# Fitting a minibinder to Craniofacial development protein 2-like

A protein surface that mixes hydrocarbon, charges and backbone amides poses a chemical problem: a binder must displace water from each group it covers and offer something suitable in return. Here that surface belongs to Craniofacial development protein 2-like from Nicotiana, and its partner is a 64-residue minibinder. All structures and changes in binding described here are computed predictions, not laboratory observations.

Target sequence: MVIKLVVGGFTLNIISAYAPQAGMDEEVKRHFWEDLDEMVRGIPHTEKLFIGGDFNGHIGTTSRGYDDVHGGFGFGDRNGGGTYLLDFARAFDLMIANSSFPKKREHLVTFRSSVGETQIDYLLCKKSDRGLCTDCKVISSENLSTLHRLLVMDHEIMRKRRKRTMYSQHRINWGA

Starting binder: MSYLRVELERLSEDTKRLRIFNADEKGNPLTNPITIDITEKDGKIKVVIYFSSKPRTGKVVEYL

This is the structural model for those sequences.
Amino acid sequence: MVIKLVVGGFTLNIISAYAPQAGMDEEVKRHFWEDLDEMVRGIPHTEKLFIGGDFNGHIGTTSRGYDDVHGGFGFGDRNGGGTYLLDFARAFDLMIANSSFPKKREHLVTFRSSVGETQIDYLLCKKSDRGLCTDCKVISSENLSTLHRLLVMDHEIMRKRRKRTMYSQHRINWGA
Amino acid sequence: MSYLRVELERLSEDTKRLRIFNADEKGNPLTNPITIDITEKDGKIKVVIYFSSKPRTGKVVEYL
Repeated sequence: MVIKLVVGGFTLNIISAYAPQAGMDEEVKRHFWEDLDEMVRGIPHTEKLFIGGDFNGHIGTTSRGYDDVHGGFGFGDRNGGGTYLLDFARAFDLMIANSSFPKKREHLVTFRSSVGETQIDYLLCKKSDRGLCTDCKVISSENLSTLHRLLVMDHEIMRKRRKRTMYSQHRINWGA
Repeated sequence: MSYLRVELERLSEDTKRLRIFNADEKGNPLTNPITIDITEKDGKIKVVIYFSSKPRTGKVVEYL
């Protein structure tokens, strides 16, 4: 799903992704990554980009080999699905926001079950906008079911302003 | 067939909330929503983006 918003002279592209479950055929997984790749390639480099979703993969606790996109504050052990996501983020100069801030375990885990806790949901933004990303964490399931988890990113968008010049609209005679 | 559903709510004088999800022809949600809070104040724009985890047990994720 792709949404384009125009806010204060900025164009924001919001992608919601839902990756195939681990047990799906490799062709289904390949088609997902091809579609996502095509969506991102269609977005001008001058526009803001936010990608969020369930990627059904684990980026792991540390940035090991991915310091450019992984902030070093992940969870669990990296797997193949996480590596696909890390490679994707690198290819498009993105950062993984929920790996970029030191958080307690309860703010990193996106899914909890009776058998364990895991991180499979991620928010990505442009690496060039890292300084505008001020926080990213999982919020406790306040007012929600016990299994429901919210992944939240705080991101500031600088407003571009252009002062009008006298040339564009000025027809006034200077003589009074 | 699916289509995009967008719900807009004014949370305060400065903040609006969008809820965006895929829906079926009857309007039933097919995906968890993306929620976006947009605050415009003092010449700055702040965006807060919310994504919900998929329930492992098949429980329906409730939207706020």

Each trial makes one or two substitutions in the working design, the best binder so far, and is judged against it.

## The binder's fourth strand

What does one added hydroxyl do in p.Phe51Tyr? The starting design has no reliable placement on the target, so the partners of Phe51 are unknown. Predicted affinity is about the same, and the substitution is not kept. Tyr51 lies against target Gly52, Gly53 and Asp121, hydrogen-bonds to the backbone of Asp54, and pairs its own backbone with that of Leu151. These contacts do not explain the lack of change.

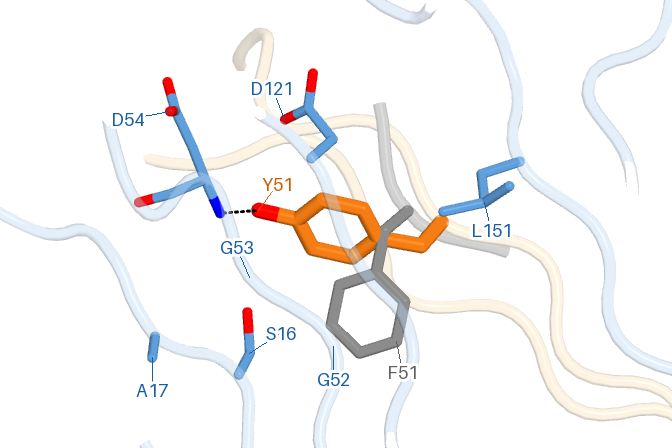
Binder p.Phe51Tyr near target Gly52, Gly53, Asp54, Asp121 and Leu151, with the old side chain gray, the new one orange and target residues blue. Throughout, dashed lines are the polar contacts of just the one model drawn; the discussion ignores those that don't recur across predictions.

How does the same strand respond to p.Lys46Arg with p.Val48Pro? Neither original residue has assignable contacts. The variant is expected to be a weaker binder, and its placement is also uncertain. Proline lacks the amide hydrogen used in strand pairing, which makes it a suspect, though its effect cannot be separated from that of arginine.

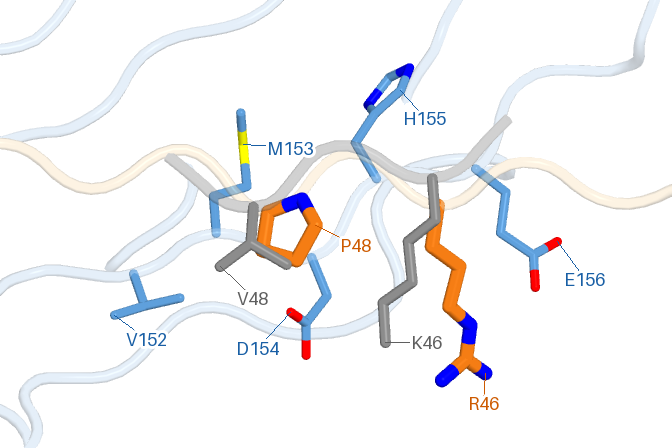
Binder p.Lys46Arg and p.Val48Pro beside target Val152 through Glu156.

What about p.Val48Thr alone? The valine, its partners still undefined, trades a methyl for a hydroxyl. Predicted affinity is higher, and this becomes the working design. Thr48 hydrogen-bonds to target Asp154. Threonine probably suits the position because it keeps valine's compact, branched, strand-favoring shape while offering the carboxylate a donor.

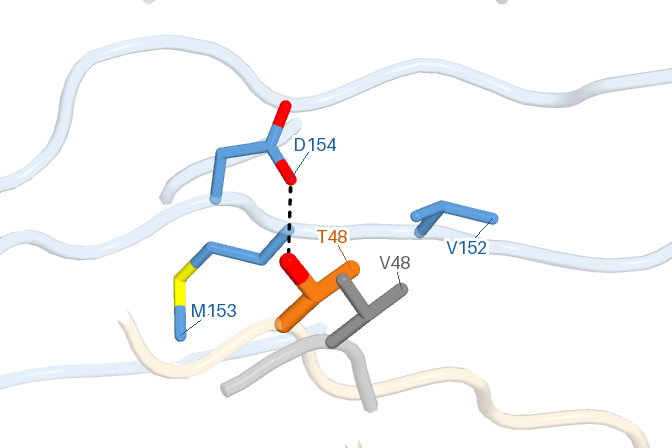
Binder p.Val48Thr with target Val152, Met153 and Asp154.

What follows when p.Ile45Val and p.Tyr50Leu come together? Ile45 touches target Val7, Gly8 and Ile157 and pairs with the Ile157 backbone, while Tyr50 rests on target Leu150 and Val152. The result is expected to be a weaker binder, with no dependable pose. Both replacements are smaller, so either might leave hydrophobic surface poorly covered.

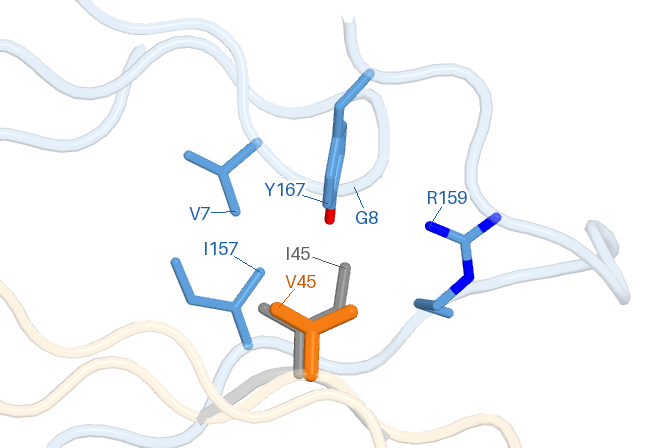
Binder p.Ile45Val near target Val7, Gly8, Ile157, Arg159 and Tyr167.

How does p.Tyr50Glu fare, replacing the ring that lies on target Leu150 and Val152? Predicted affinity is lower. The glutamate cannot be placed with confidence, but a carboxylate is costly to remove from water, and these two nonpolar neighbors would probably offer little compensation.

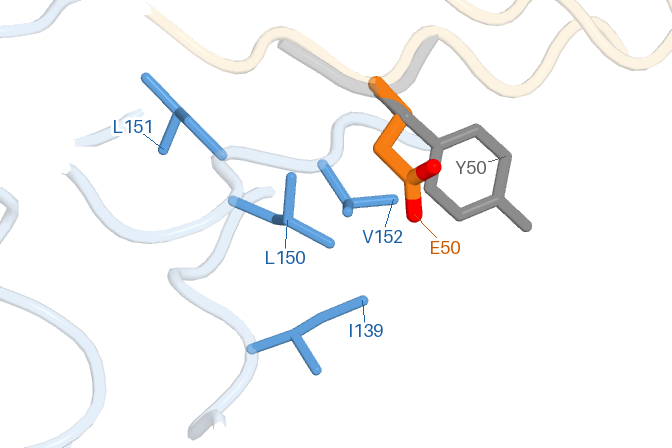
Binder p.Tyr50Glu with target Ile139, Leu150 and Val152.

## The third and fourth strands and the adjoining loop

What happens with p.Ile34Val plus p.Ile45Thr? Ile34, on the third strand, meets target Met1, Ile14 and Ser16, and Ile45 sits against target Val7, Gly8 and Ile157. This pair has lower predicted affinity, and its contacts are unresolved. Reduced hydrophobic packing at either position could be responsible.

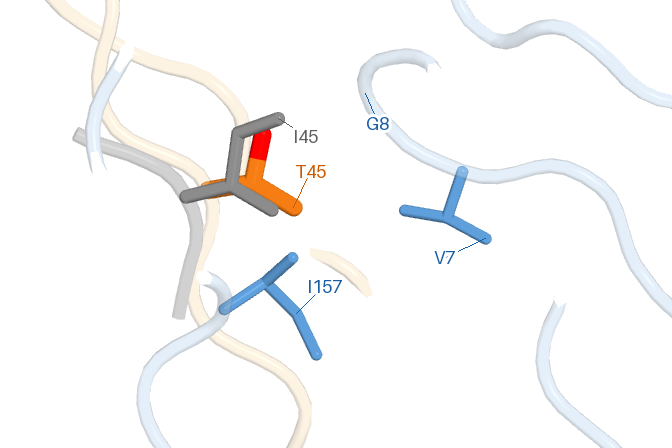
Binder p.Ile45Thr beside target Val7, Gly8 and Ile157.

And if p.Ile45Thr is paired with p.Tyr50Asp? The isoleucine covers the target's patch around Val7 and Ile157, and the tyrosine covers Leu150 and Val152. A much weaker binder is expected, and no clear arrangement emerges. Putting polar groups against two greasy patches is a plausible cause, though the share of each is unknown.

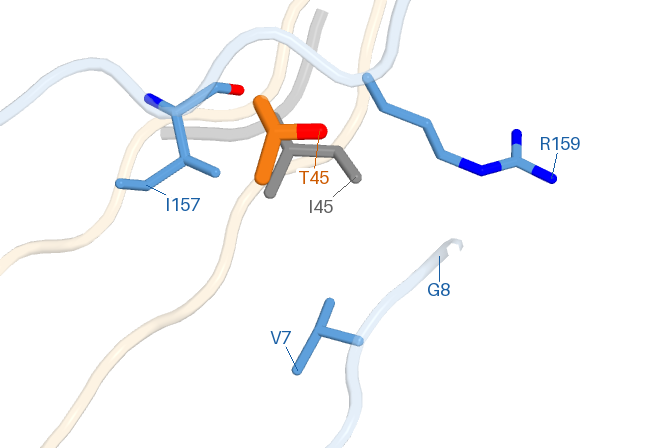
Binder p.Ile45Thr with target Val7, Gly8, Ile157 and Arg159.

What does p.Ile45Val do by itself? It takes a single carbon from the side chain touching target Val7, Gly8 and Ile157. Predicted affinity is lower, and the pose becomes uncertain. Since valine is also branched, nonpolar and comfortable in strands, the extra reach of isoleucine seems to matter. This substitution could also account for some or all of the earlier loss alongside p.Tyr50Leu.

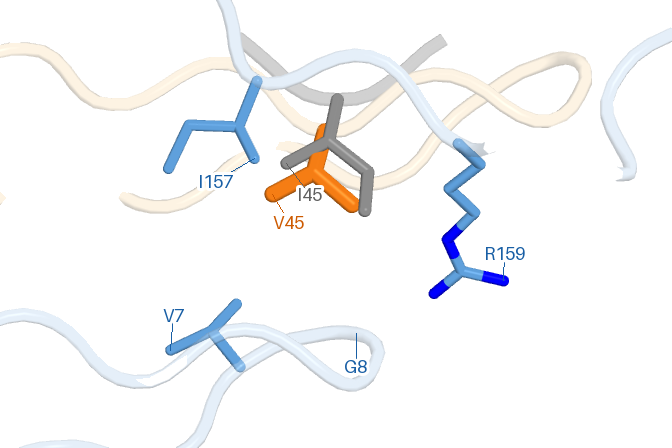
Binder p.Ile45Val with target Val7, Gly8, Ile157 and Arg159.

Where do p.Phe51Thr and p.Pro55Gln lead? Phe51 lies over target Gly52 and Gly53 and shares a backbone hydrogen bond with Leu151, whereas Pro55, in the binder's loop, has no lasting partner. Predicted affinity is far lower, with no trustworthy new contacts. Threonine may be too short to cover the glycines as a flat ring does, and losing proline may also loosen the loop.

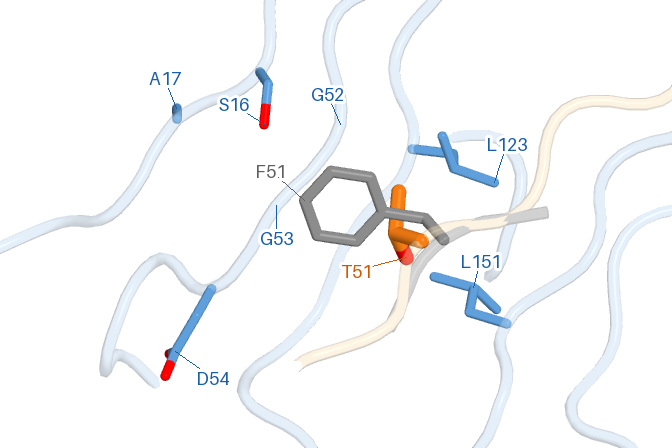
Binder p.Phe51Thr near target Gly52, Gly53, Leu123 and Leu151.

How does an aromatic ring serve in p.Thr48Trp, where threonine hydrogen-bonds to target Asp154? This variant is expected to be a much weaker binder. Its geometry is unsettled, but the hydroxyl is gone, and the large indole may be unable to present its own donor without crowding the site.

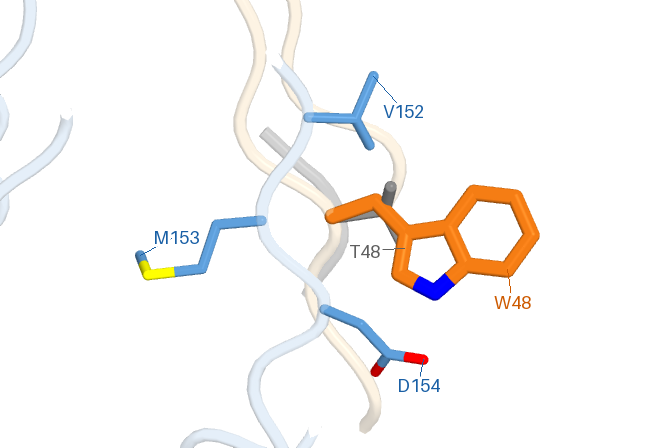
Binder p.Thr48Trp beside target Val152, Met153 and Asp154.

What comes of p.Glu40Gly? Glu40, on the third strand, forms a salt bridge with target Arg159. Affinity is predicted to be lower, and the binder has no well-defined position. Glycine removes the charge pair and makes the backbone more flexible, either of which could contribute.

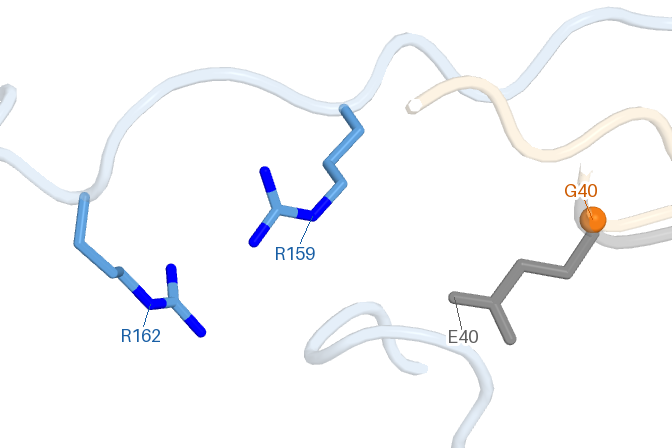
Binder p.Glu40Gly with target Arg159 and Arg162.

How does the loop take a positive charge through p.Ser53Lys? Ser53 touches target Asp54 and hydrogen-bonds to Asp121. Despite those acidic neighbors, the lysine variant is expected to be a weaker binder. Its contacts cannot be assigned, but lysine may simply be too long: an opposite charge helps most when it lands in the right place.

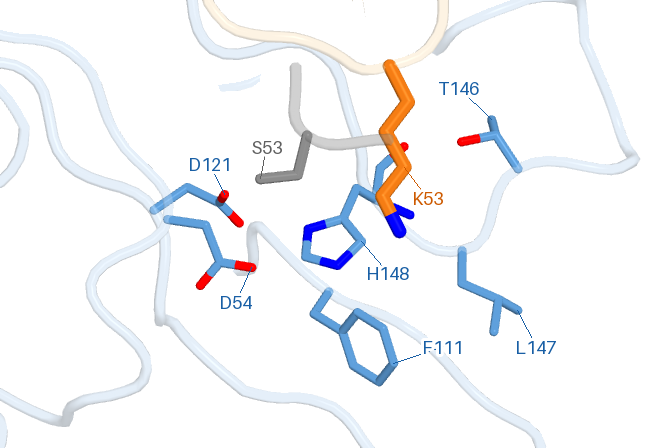
Binder p.Ser53Lys, laid onto the earlier design's pose, near target Asp54, Asp121 and His148.

What is the effect of p.Val47Glu? Val47 nestles against target Leu12 and Ile157 while its backbone pairs with His155. Predicted affinity is much lower, and no reliable pose remains. Burying a carboxylate among those hydrocarbons would probably be costly and could disturb the backbone pairing too.

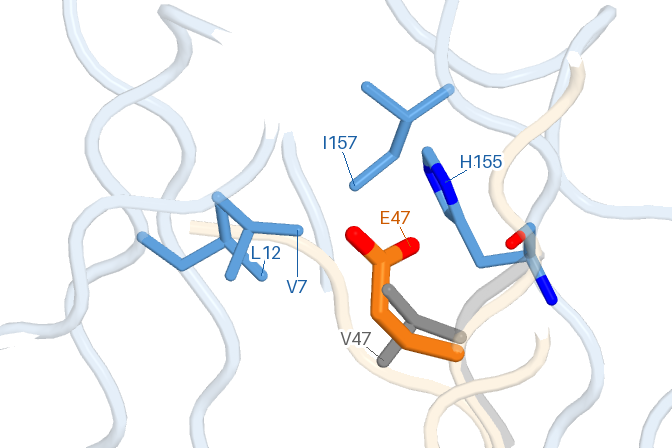
Binder p.Val47Glu, laid onto the earlier design's pose, with target Val7, Leu12, His155 and Ile157.

How does p.Thr48Phe compare with the threonine that bonds to target Asp154? It is expected to be a far weaker binder, with undetermined contacts. Phenylalanine brings bulk and no donor. Taken with valine and tryptophan, it suggests that this position favors both small size and a hydroxyl.

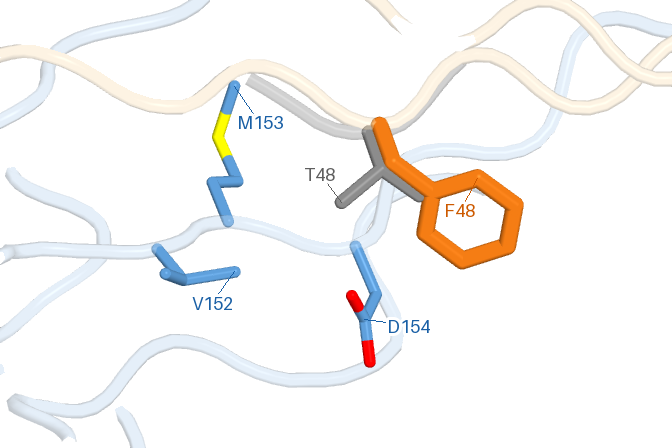
Binder p.Thr48Phe beside target Val152, Met153 and Asp154.

What does reversing a charge do in p.Lys46Glu? Lys46 also lies against target Asp154. The reversal gives lower predicted affinity and leaves the pose in doubt. A likely reason is repulsion, since a negative side chain would now approach the target's carboxylate.

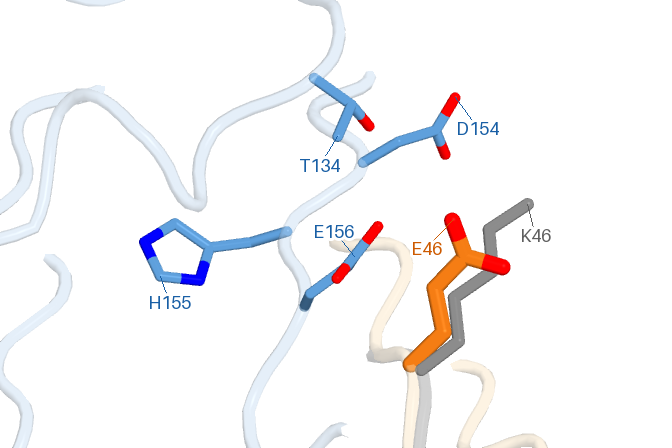
Binder p.Lys46Glu near target Thr134, Asp154, His155 and Glu156.

And p.Ile36Arg, where the third strand's isoleucine meets target Ile14? Predicted affinity is far lower. Arginine has no clear placement, but its long, charged side chain would seem a poor match for a contact between two hydrocarbons. The working design still carries only p.Val48Thr.

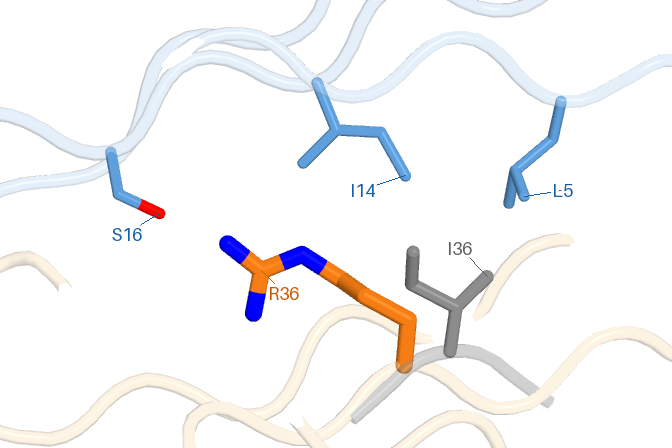
Binder p.Ile36Arg with target Leu5, Ile14 and Ser16.

## The fifth strand and the target's glycine patch

What does p.Val61Thr do on the fifth strand, where valine makes no consistent contact with the target? The variant is expected to be a stronger binder and becomes the working design. Thr61 has no steady partner either. Elsewhere, binder Lys44, Phe51 and Val60 gain contacts with target Glu156, Leu123 and Phe111, respectively. Binder Val47 leaves target Leu12, and binder Ser53 loses its hydrogen bond to target Asp121. The effect may be indirect, as local contacts do not explain it.

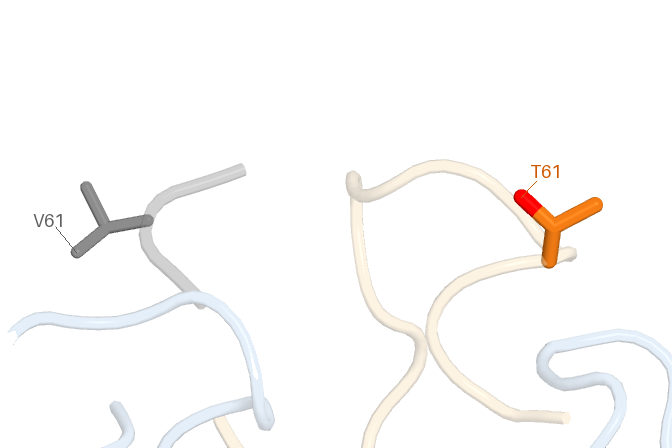
Binder p.Val61Thr, with the old binder laid onto the new pose and no target residue close enough to draw.

What happens when p.Phe51Tyr is combined with p.Glu62Val? Phe51 now touches target Gly52, Gly53, Asp121 and Leu123 and pairs with the Leu151 backbone, while Glu62 only grazes target Gln21. Predicted affinity is much higher, and both substitutions are carried forward.

Tyr51 keeps the contacts with the target's glycines, Leu123 and Leu151, and adds hydrogen bonds to the backbones of Ala17 and Asp54. Val62 rests on target Leu5 and forms backbone hydrogen bonds with Lys4 and Val6. The pose also shifts: binder Asn32 and Ser52 reach target Leu144, and binder Val47 regains target Leu12. Binder Ile34 and Ile38 part from target Ile14 and Val7, respectively, and the salt bridge from Glu40 to target Arg159 is lost.

Valine plausibly encourages strand pairing while the tyrosine hydroxyl satisfies backbone groups. Neither can take the credit alone, particularly as tyrosine made little difference in the starting design.

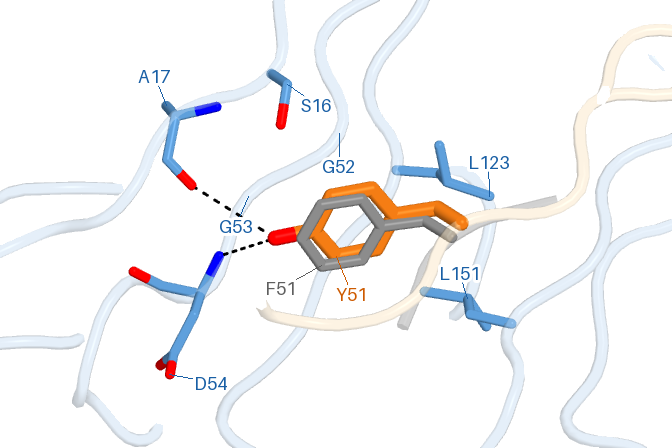
Binder p.Phe51Tyr with target Ala17, Gly52, Gly53, Asp54, Leu123 and Leu151.

## The whole interface

The best design overall carries p.Val48Thr, p.Phe51Tyr, p.Val61Thr and p.Glu62Val, and is expected to be a much stronger binder than the start.

Its sequence: MSYLRVELERLSEDTKRLRIFNADEKGNPLTNPITIDITEKDGKIKVTIYYSSKPRTGKVTVYL

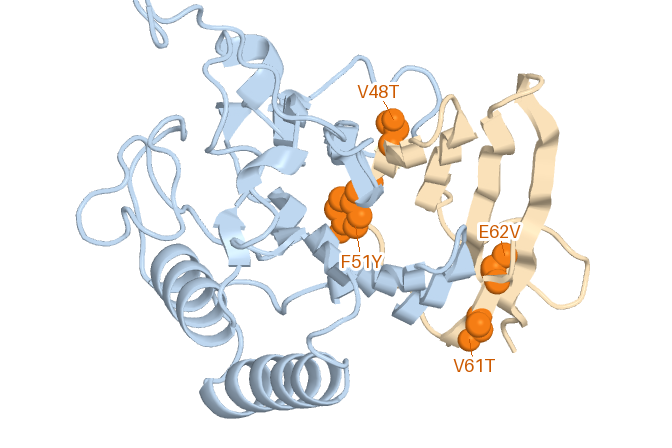
The final complex, with the target pale blue, the binder pale orange and side chains that differ from the start as orange spheres.

What, then, does this target want? The predictions favor a binder that pairs backbones along two stretches, its fourth strand with target Leu151 through Ile157 and its fifth with target Val2 through Val6. Hydrophobic side chains accompany that pairing: binder Ile45 and Val47 on target Ile157, Tyr50 on target Leu150 and Val152, and Ile36 on target Ile14.

Near the target's aspartates, the predictions favor small hydroxyl-bearing residues at binder positions 48 and 53, and lysine over glutamate at 46. They favor Tyr51 and Val62 as a pair, and Thr61 for reasons that remain unclear. Glutamate is preferred to glycine at 40, although its salt bridge does not persist. The changes to avoid, by these predictions, are charge at binder positions 36, 47 and 50, a shorter side chain at 45, a bulky ring at 48 and lysine at 53.